# Fitting a minibinder to the charged site of thymidylate kinase

This site on thymidylate kinase from Rothia kristinae posed a problem of mixed chemistry. Arginines, carboxylates and a glycine-rich loop lay among aromatic and aliphatic side chains, so a binder had to accommodate both charged and nonpolar surfaces. All structures and outcomes here were computed, without experimental confirmation.

Target sequence: MPGIFLVFEGGDGGGKSTQARLLAQRLQTAGADVVLTREPGGTAIGERIRELLLDPGHGEVDARAEALLYAAARAAHARQTIRPALARGAVVICDRYLDSSAAYQGAGRGLGEQTIADLSRWATEDLRPDLTLFLQVPDDDARARLVARGAAPDRLEAEPDAFRARTAAAFRALAARGGSRQPVDGRGQVAEVAARIDAVIGEHLPRLGSLLSGGAAPKARS

Starting binder, 91 residues: MLPNKKEEKYLEKLLDKIMLTYVKVKRNGGKEKYKKKLDKLIIKFKEITEFYDYMAVMYVARGRASKLVKESPENYEYIKEIYFYLMRLIE

Modelled complex:
């Protein structure tokens, strides 16, 4: 059985890693060999690159240097973790992949989305996800929750800066392409979001859909 | 979601409070009042960032950590410790 490469993307935080872990658990319970991983990271060198990117002692990181470090971590991740897992038939669930760099470095940092896409294609030797899930929560809904917790400013009049605007637009545009890139409504309870994820998976990846619905694979018609 | 400018300023102030409180805990023998304050601030950080994009939070947090390190290089290891912990907490 060939491996399946799934990616979680999007500018909305807090929900992707939770849903990726829950999906991994559901697939493991159904008997799949699951590799849950993330970028930057997922290899020894990738985790050190992640530390370089995070380290506050380096001051401001040049945008091109940042993009190259993400691509270097991605190259190692694809070769050393993702491709071997896929070759043995595993389901790889990756929290962020090349669309994150296109959005953050390509659009947000102003390096050019196509330039970063080309860099990622080269770095991964064109390793493409079978499905990328973009979890989306409308800003109004997310802010309403923050206001209810007392965690947001009382007034919401501030304009987003150019980095944020470009990054958000890029994620929306990537999700809107369709095909292997699918938006998922992230509103509501964790279980409701999980059900929407499973529905999208079932539509696009029937083998996984069968596993998630309790292993009742469609019988061949004879 | 991406924070707007006011949300970012609030996050910046919260991050500064967390990092400076952590330094106090580490330098003052872990007095209970500072530990309790730190715990409350970390809970608030987790709540406020639940809906924010990880990368957006990371850029803000790295900026604040870098500024505090530049202002007080003797605190580098403590600031790095708590900052890395916060990033792993929300990843």
């Amino acid at each position: 059985m060939p491996g399946i490469f799934l990616v979680f993307e999007g500018g909305d935080g807090g929900g992707k890693s939770t849903q990726a872990r829950l999906l991994a658990q559901r697939l493991q319970t159904a008997g799949a060999d699951v590799v849950l991983t993330r970028e930057p990271g997922g290899t020894a060198i990738g985790e050190r690159i992640r530390e370089l990117l995070l380290d506050p002692g380096h001051g401001e990181v040049d945008a091109r240097a940042e993009a190259l470090l993400y691509a270097a971590a991605r190259a190692a991740h694809a070769r050393q973790t993702i491709r071997p897992a896929l070759a043995r038939g595993a389901v790889v669930i990756c929290d962020r992949y090349l669309d994150s760099s296109a959005a953050y470095q390509g659009a947000g940092r102003g390096l050019g989305e196509q330039t970063i896409a080309d860099l990622s294609r080269w770095a991964t030797e064109d390793l493409r996800p079978d499905l990328t899930l973009f979890l989306q929560v409308p800003d109004d809904d997310a802010r309403a929750r923050l206001v209810a917790r007392g965690a947001a400013p009382d007034r919401l009049e501030a304009e987003p800066d150019a980095f944020r605007a470009r990054t958000a637009a890029a994620f929306r545009a990537l999700a809107a392409r369709g095909g292997s890139r699918q938006p998922v409504d992230g509103r509501g309870q964790v279980a409701e979001v999980a059900a929407r994820i499973d529905a999208v998976i079932g539509e696009h990846l029937p083998r996984l859909g069968s596993l998630l619905s309790g292993g009742a694979a469609p019988k061949a018609r004879s | 979601m991406l924070p707007n400018k006011k949300e970012e300023k609030y996050l910046e102030k919260l991050l500064d409070k967390i990092m400076l409180t952590y330094v106090k805990v580490k330098r003052n023998g872990g007095k209970e009042k500072y530990k309790k304050k730190l715990d409350k601030l970390i809970i608030k950080f987790k709540e406020i960032t639940e809906f924010y994009d990880y990368m957006a939070v990371m850029y803000v947090a790295r900026g604040r950590a870098s500024k505090l390190v530049k202002e007080s290089p003797e605190n580098y290891e403590y600031i790095k410790e708590i900052y890395f912990y916060l990033m792993r907490l929300i990843e």

Each trial altered the working design, meaning the best binder so far.

## The amino terminus and central contacts

Trial 1 substituted N to Q at position 4. Predicted binding strength seemed level with the working design, which was kept. In this loop, asparagine had rested against target A158, whereas the longer glutamine met target R143, apparently an even exchange.

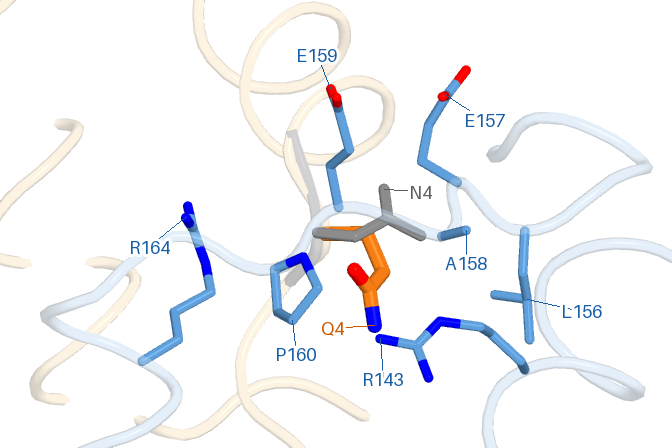
N to Q at position 4 near target R143 and A158, with the old side chain gray, the new one orange and target residues blue. These views use one predicted model apiece and draw its polar contacts as dashes; the discussion ignores those that don't recur across predictions.

Trial 2 combined E to N at position 47, M to F at 55 and A to D at 56. In the predictions, the set appeared to compromise binding and was dropped. Binder N47 gained a backbone hydrogen bond with target R149. In helix 3, F55 kept methionine's contacts with target Y70 and Y104 and added P40 and R96, while binder D56 formed a salt bridge with target R164. These added contacts did not explain the decline.

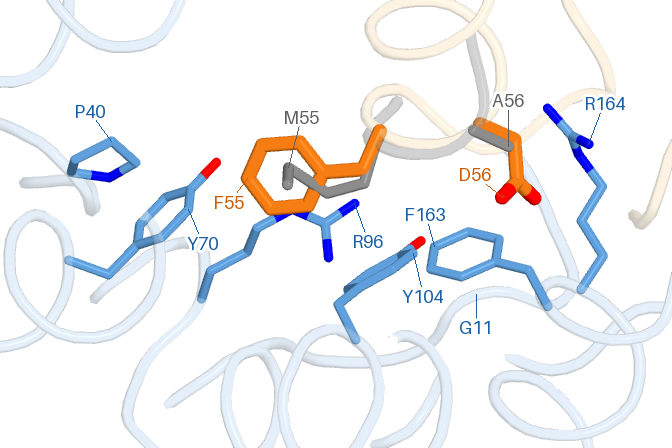
M to F at position 55 and A to D at 56, with target Y70, Y104 and R164.

Trial 3 changed F to Y at loop position 51. With tyrosine in place, the target was modelled as engaged about as well as before, and phenylalanine stayed. Both rings lay against target R145 and L146. Tyrosine hydrogen-bonded to target R149 but lost A142, changes that may have cancelled.

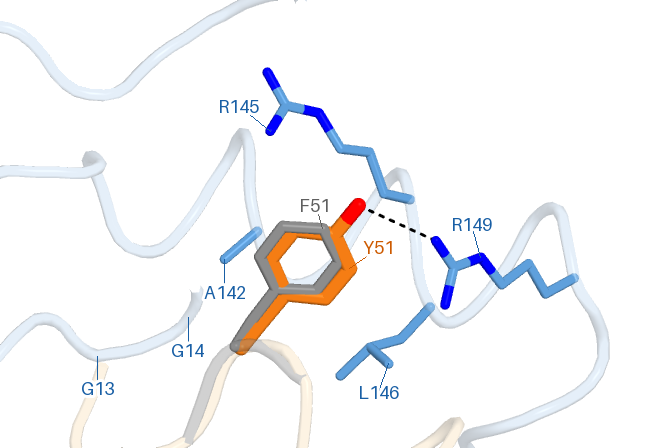
F to Y at position 51, with target A142, R145, L146 and R149.

Trial 4 made K to Q at position 44 and I to T at 48, in helix 2, with Y to E at 76, in helix 4. Estimated affinity was close to that of the working design, which stood. Binder T48 added a hydrogen bond to the backbone of target A151, while position 76 lost its bond to target D55, possibly offsetting the gain.

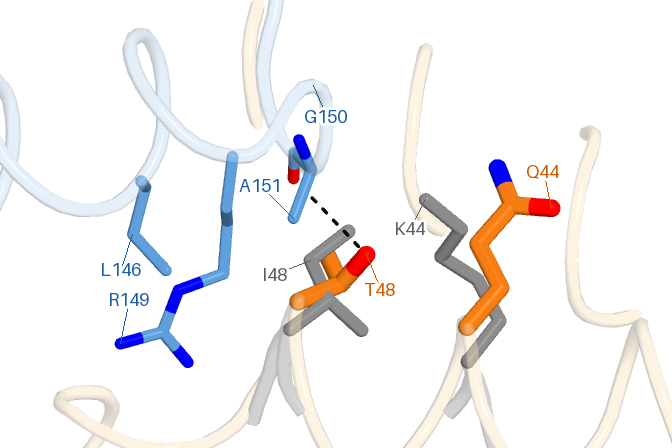
I to T at position 48 and K to Q at 44, near target G150 and A151.

Trial 5 introduced L to Y at position 2, M to E at 55 and E to Q at 91. Computed binding strength seemed far lower, and none was retained. Binder Y2 kept leucine's partners. Binder E55 paired with target R96 but left Y70, and the neutral binder Q91 replaced salt bridges to target R38 and R50 with hydrogen bonds. Either burying a charge at 55 or removing one at 91 could have been costly.

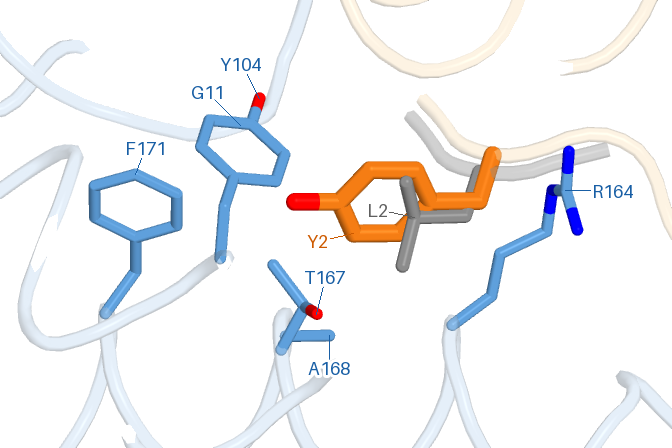
L to Y at position 2, with target R164, T167 and A168.

Trial 6 joined K to R at position 5, M to S at 55 and Y to N at 59. Together they appeared to weaken predicted binding and were discarded. Binder R5 reached target A158, but the small S55 lost target Y70 and Y104. Binder N59 gave up tyrosine's hydrogen bonds to target E66 and Q105 and its packing against Y104 and F163. The binder shifted, plausibly because helix 3 no longer filled this aromatic region.

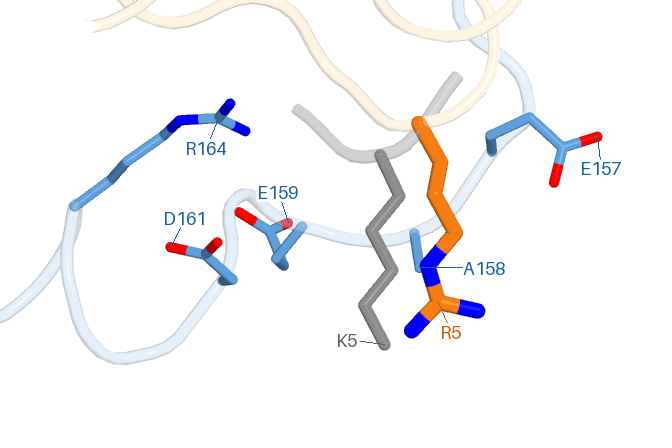
K to R at position 5, near target A158, E159 and D161.

## Helix 2 and the loops

Trial 7 changed E to L at position 47. With leucine in place, the target was predicted to be engaged better, and this became the working design. Like glutamate, leucine only grazed target L146 and R149, now also brushing A151, so local contacts explained little. Elsewhere, binder L2 gained target Y104 and binder N4 hydrogen-bonded to the backbone of target L156, suggesting an indirect effect.

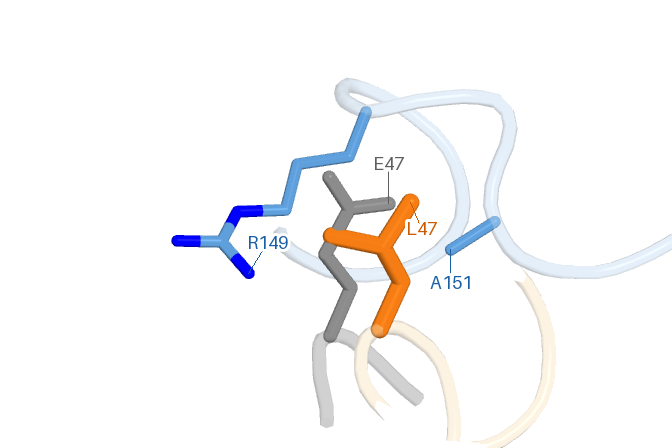
E to L at position 47, near target R149 and A151.

Trial 8 substituted N to L at position 4. Affinity was estimated to be lower than that of the new working design, so asparagine remained. Leucine moved from target A158 to R143, and its nonpolar side chain could not supply the bond to target L156. That bond had been absent in trial 1, perhaps explaining why replacing asparagine had then been tolerated.

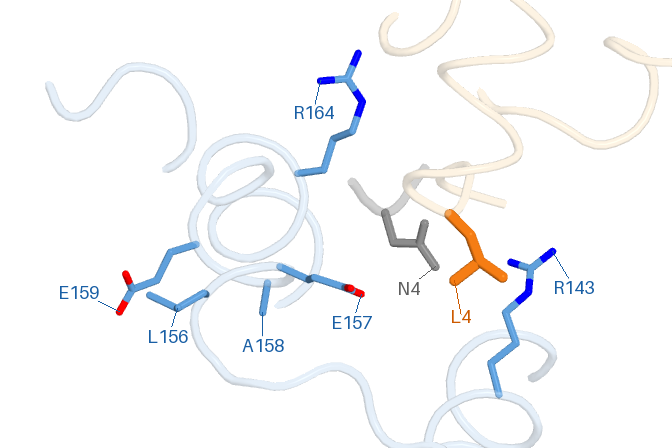
N to L at position 4, with target R143, L156 and A158.

Trial 9 combined K to R at position 6, E to D at 8 and F to R at 51. Modelled binding strength seemed lower, and the set was dropped. In helix 1, R6 bonded to the backbone of target D154, while binder D8 remained near the similarly charged target D161. Position 51 lost its backbone bond to target G13 and its packing on A142, R145, L146 and R149. Trading that ring for a positive charge beside target R145 was a likely cause, though not isolated.

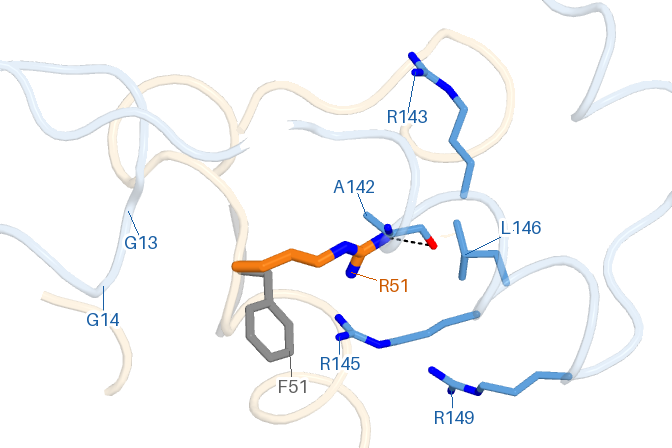
F to R at position 51, with target G13, R145, L146 and R149.

Trial 10 made P to L at position 3, which appeared to compromise predicted binding and was not kept. Leucine leaned on target R164 but lacked the backbone hydrogen bond that proline had made with it, and binder L2 lost target Y104 and T167. Proline's rigidity may have held this loop in a useful shape.

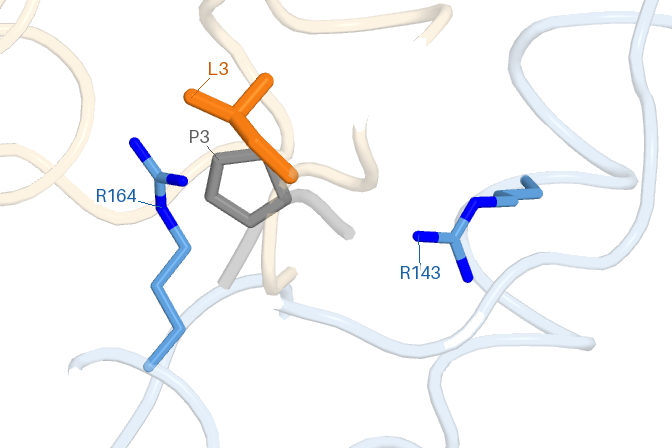
P to L at position 3, near target R143 and R164.

## The helical face and its adjoining loop

Trial 11 changed K to A at position 80, in helix 4. With alanine in place, modelled engagement was worse, so lysine stayed. A methyl group could replace neither the salt bridge to target D55 nor the contact with target P56, suggesting that lysine's charge and reach suited this patch.

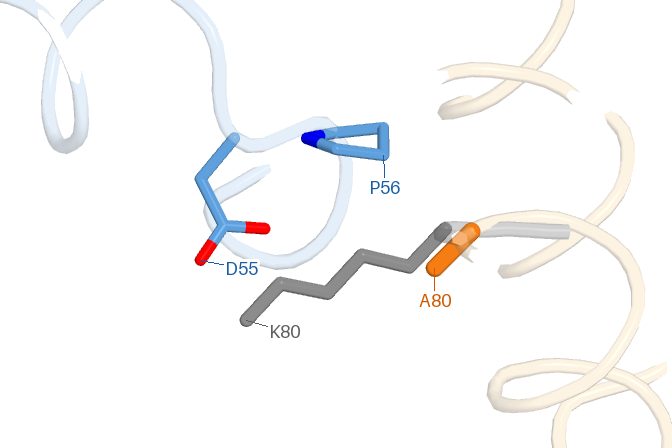
K to A at position 80, beside target D55 and P56.

Trial 12 substituted L to M at position 47. Estimated affinity was close to that of the working design, which kept leucine. Methionine settled against target R149, which leucine had only skimmed, but the closer contact brought no evident benefit.

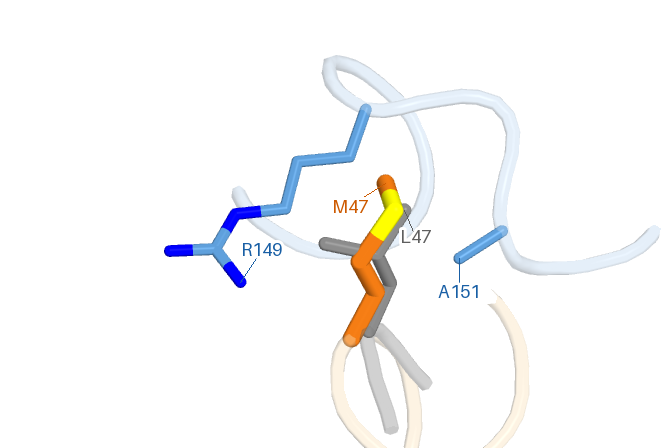
L to M at position 47, near target R149 and A151.

Trial 13 made M to D at position 55. Predicted binding strength seemed far lower, and the substitution was rejected. Methionine had nestled against target Y70, R96 and Y104. The variant could not be placed reliably, so its contacts were unknown, but a short carboxylate would probably fill this space poorly and be costly to strip of water.

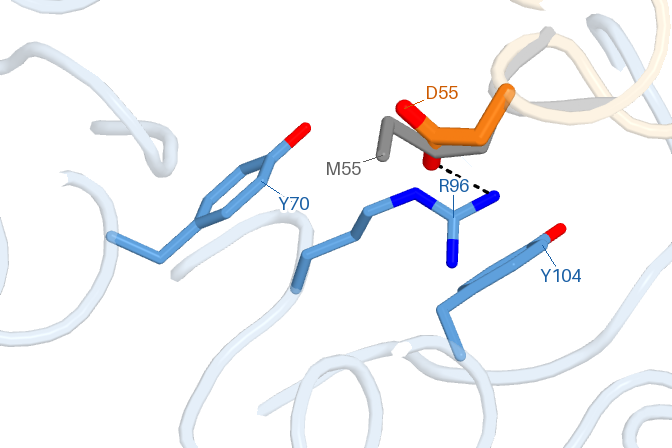
M to D at position 55, with target Y70, R96 and Y104.

Trial 14 combined E to T at position 50, D to Y at 53 and S to A at 66. In the predictions, these appeared to compromise binding severely and were discarded. Binder E50 had paired with target R149, binder D53 with target K16 and R96, and binder S66 had hydrogen-bonded to the backbone of target P56. No trustworthy binding arrangement emerged. Losing two carboxylates from a basic site was a plausible cause, but the three effects could not be separated.

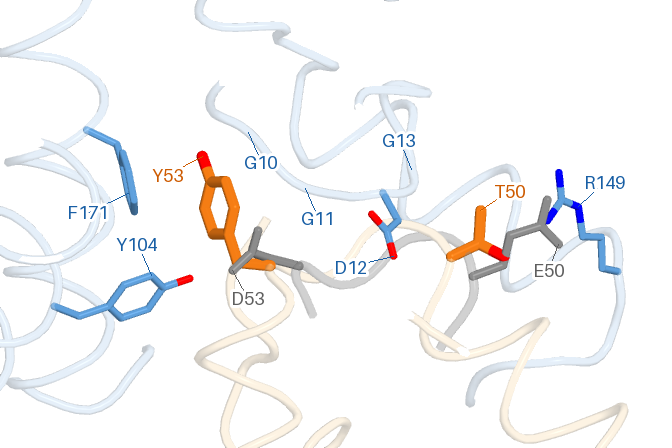
D to Y at position 53 and E to T at 50, with target G11, Y104 and R149.

Trial 15 introduced R to K at position 27, L to E at 47 and Y to I at 83. With these in place, the target was predicted to be engaged far better, and all were carried forward. Position 27 made no stable contact either way, and the restored E47 stayed peripheral. In helix 4, I83 kept contact with target L54 but lost tyrosine's bond to that backbone and its contact with target P56. Binder Y76 gained packing against target D55 and P56, and binder R62 regained target V61. The smaller isoleucine may have let these helices settle, although no substitution could be credited alone.

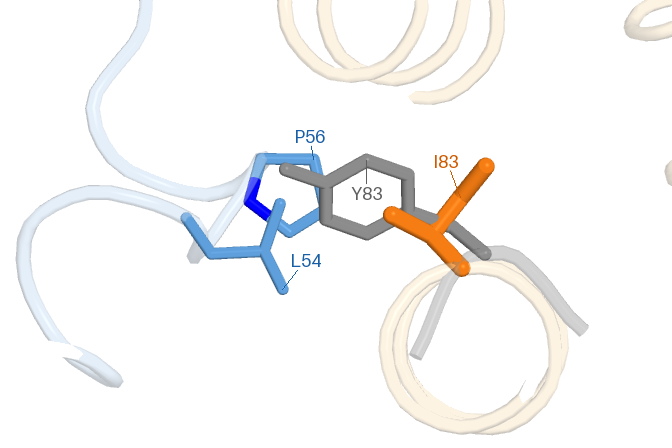
Y to I at position 83, beside target L54 and P56.

## The interface as a whole

The best design came from trial 15 and was predicted to bind far better than the start. Because position 47 had reverted, it differed only by R to K at position 27 and Y to I at 83.

Final sequence: MLPNKKEEKYLEKLLDKIMLTYVKVKKNGGKEKYKKKLDKLIIKFKEITEFYDYMAVMYVARGRASKLVKESPENYEYIKEIIFYLMRLIE

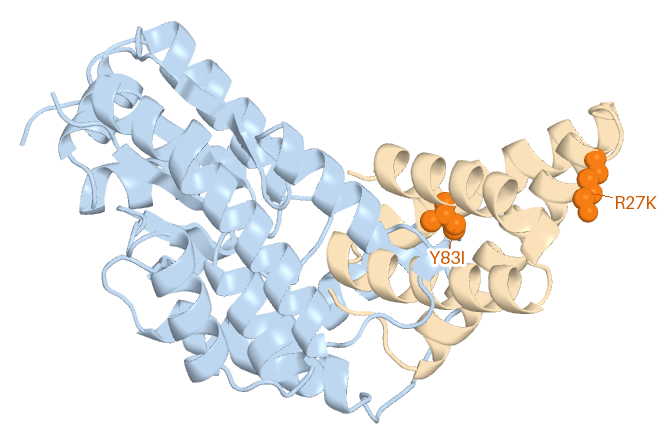
The final complex, with the target pale blue, the binder pale orange and side chains differing from the start as orange spheres.

The predictions favored a binder with methionine at 55 and tyrosine at 59 against the target's aromatic residues, an aromatic ring at 51, and carboxylates at 50, 53 and 91 facing its basic side chains. Support for 50, 53, 59 and 91 came only from contacts and combined substitutions. Single substitutions supported proline at 3, an amide at 4 and lysine at 80, while isoleucine at 83 belonged to the most favorable combination and position 47 accepted several chemistries. The predictions argued against leucine at 3 or 4, alanine at 80, probably a positive charge at 51, and especially an acidic side chain at 55.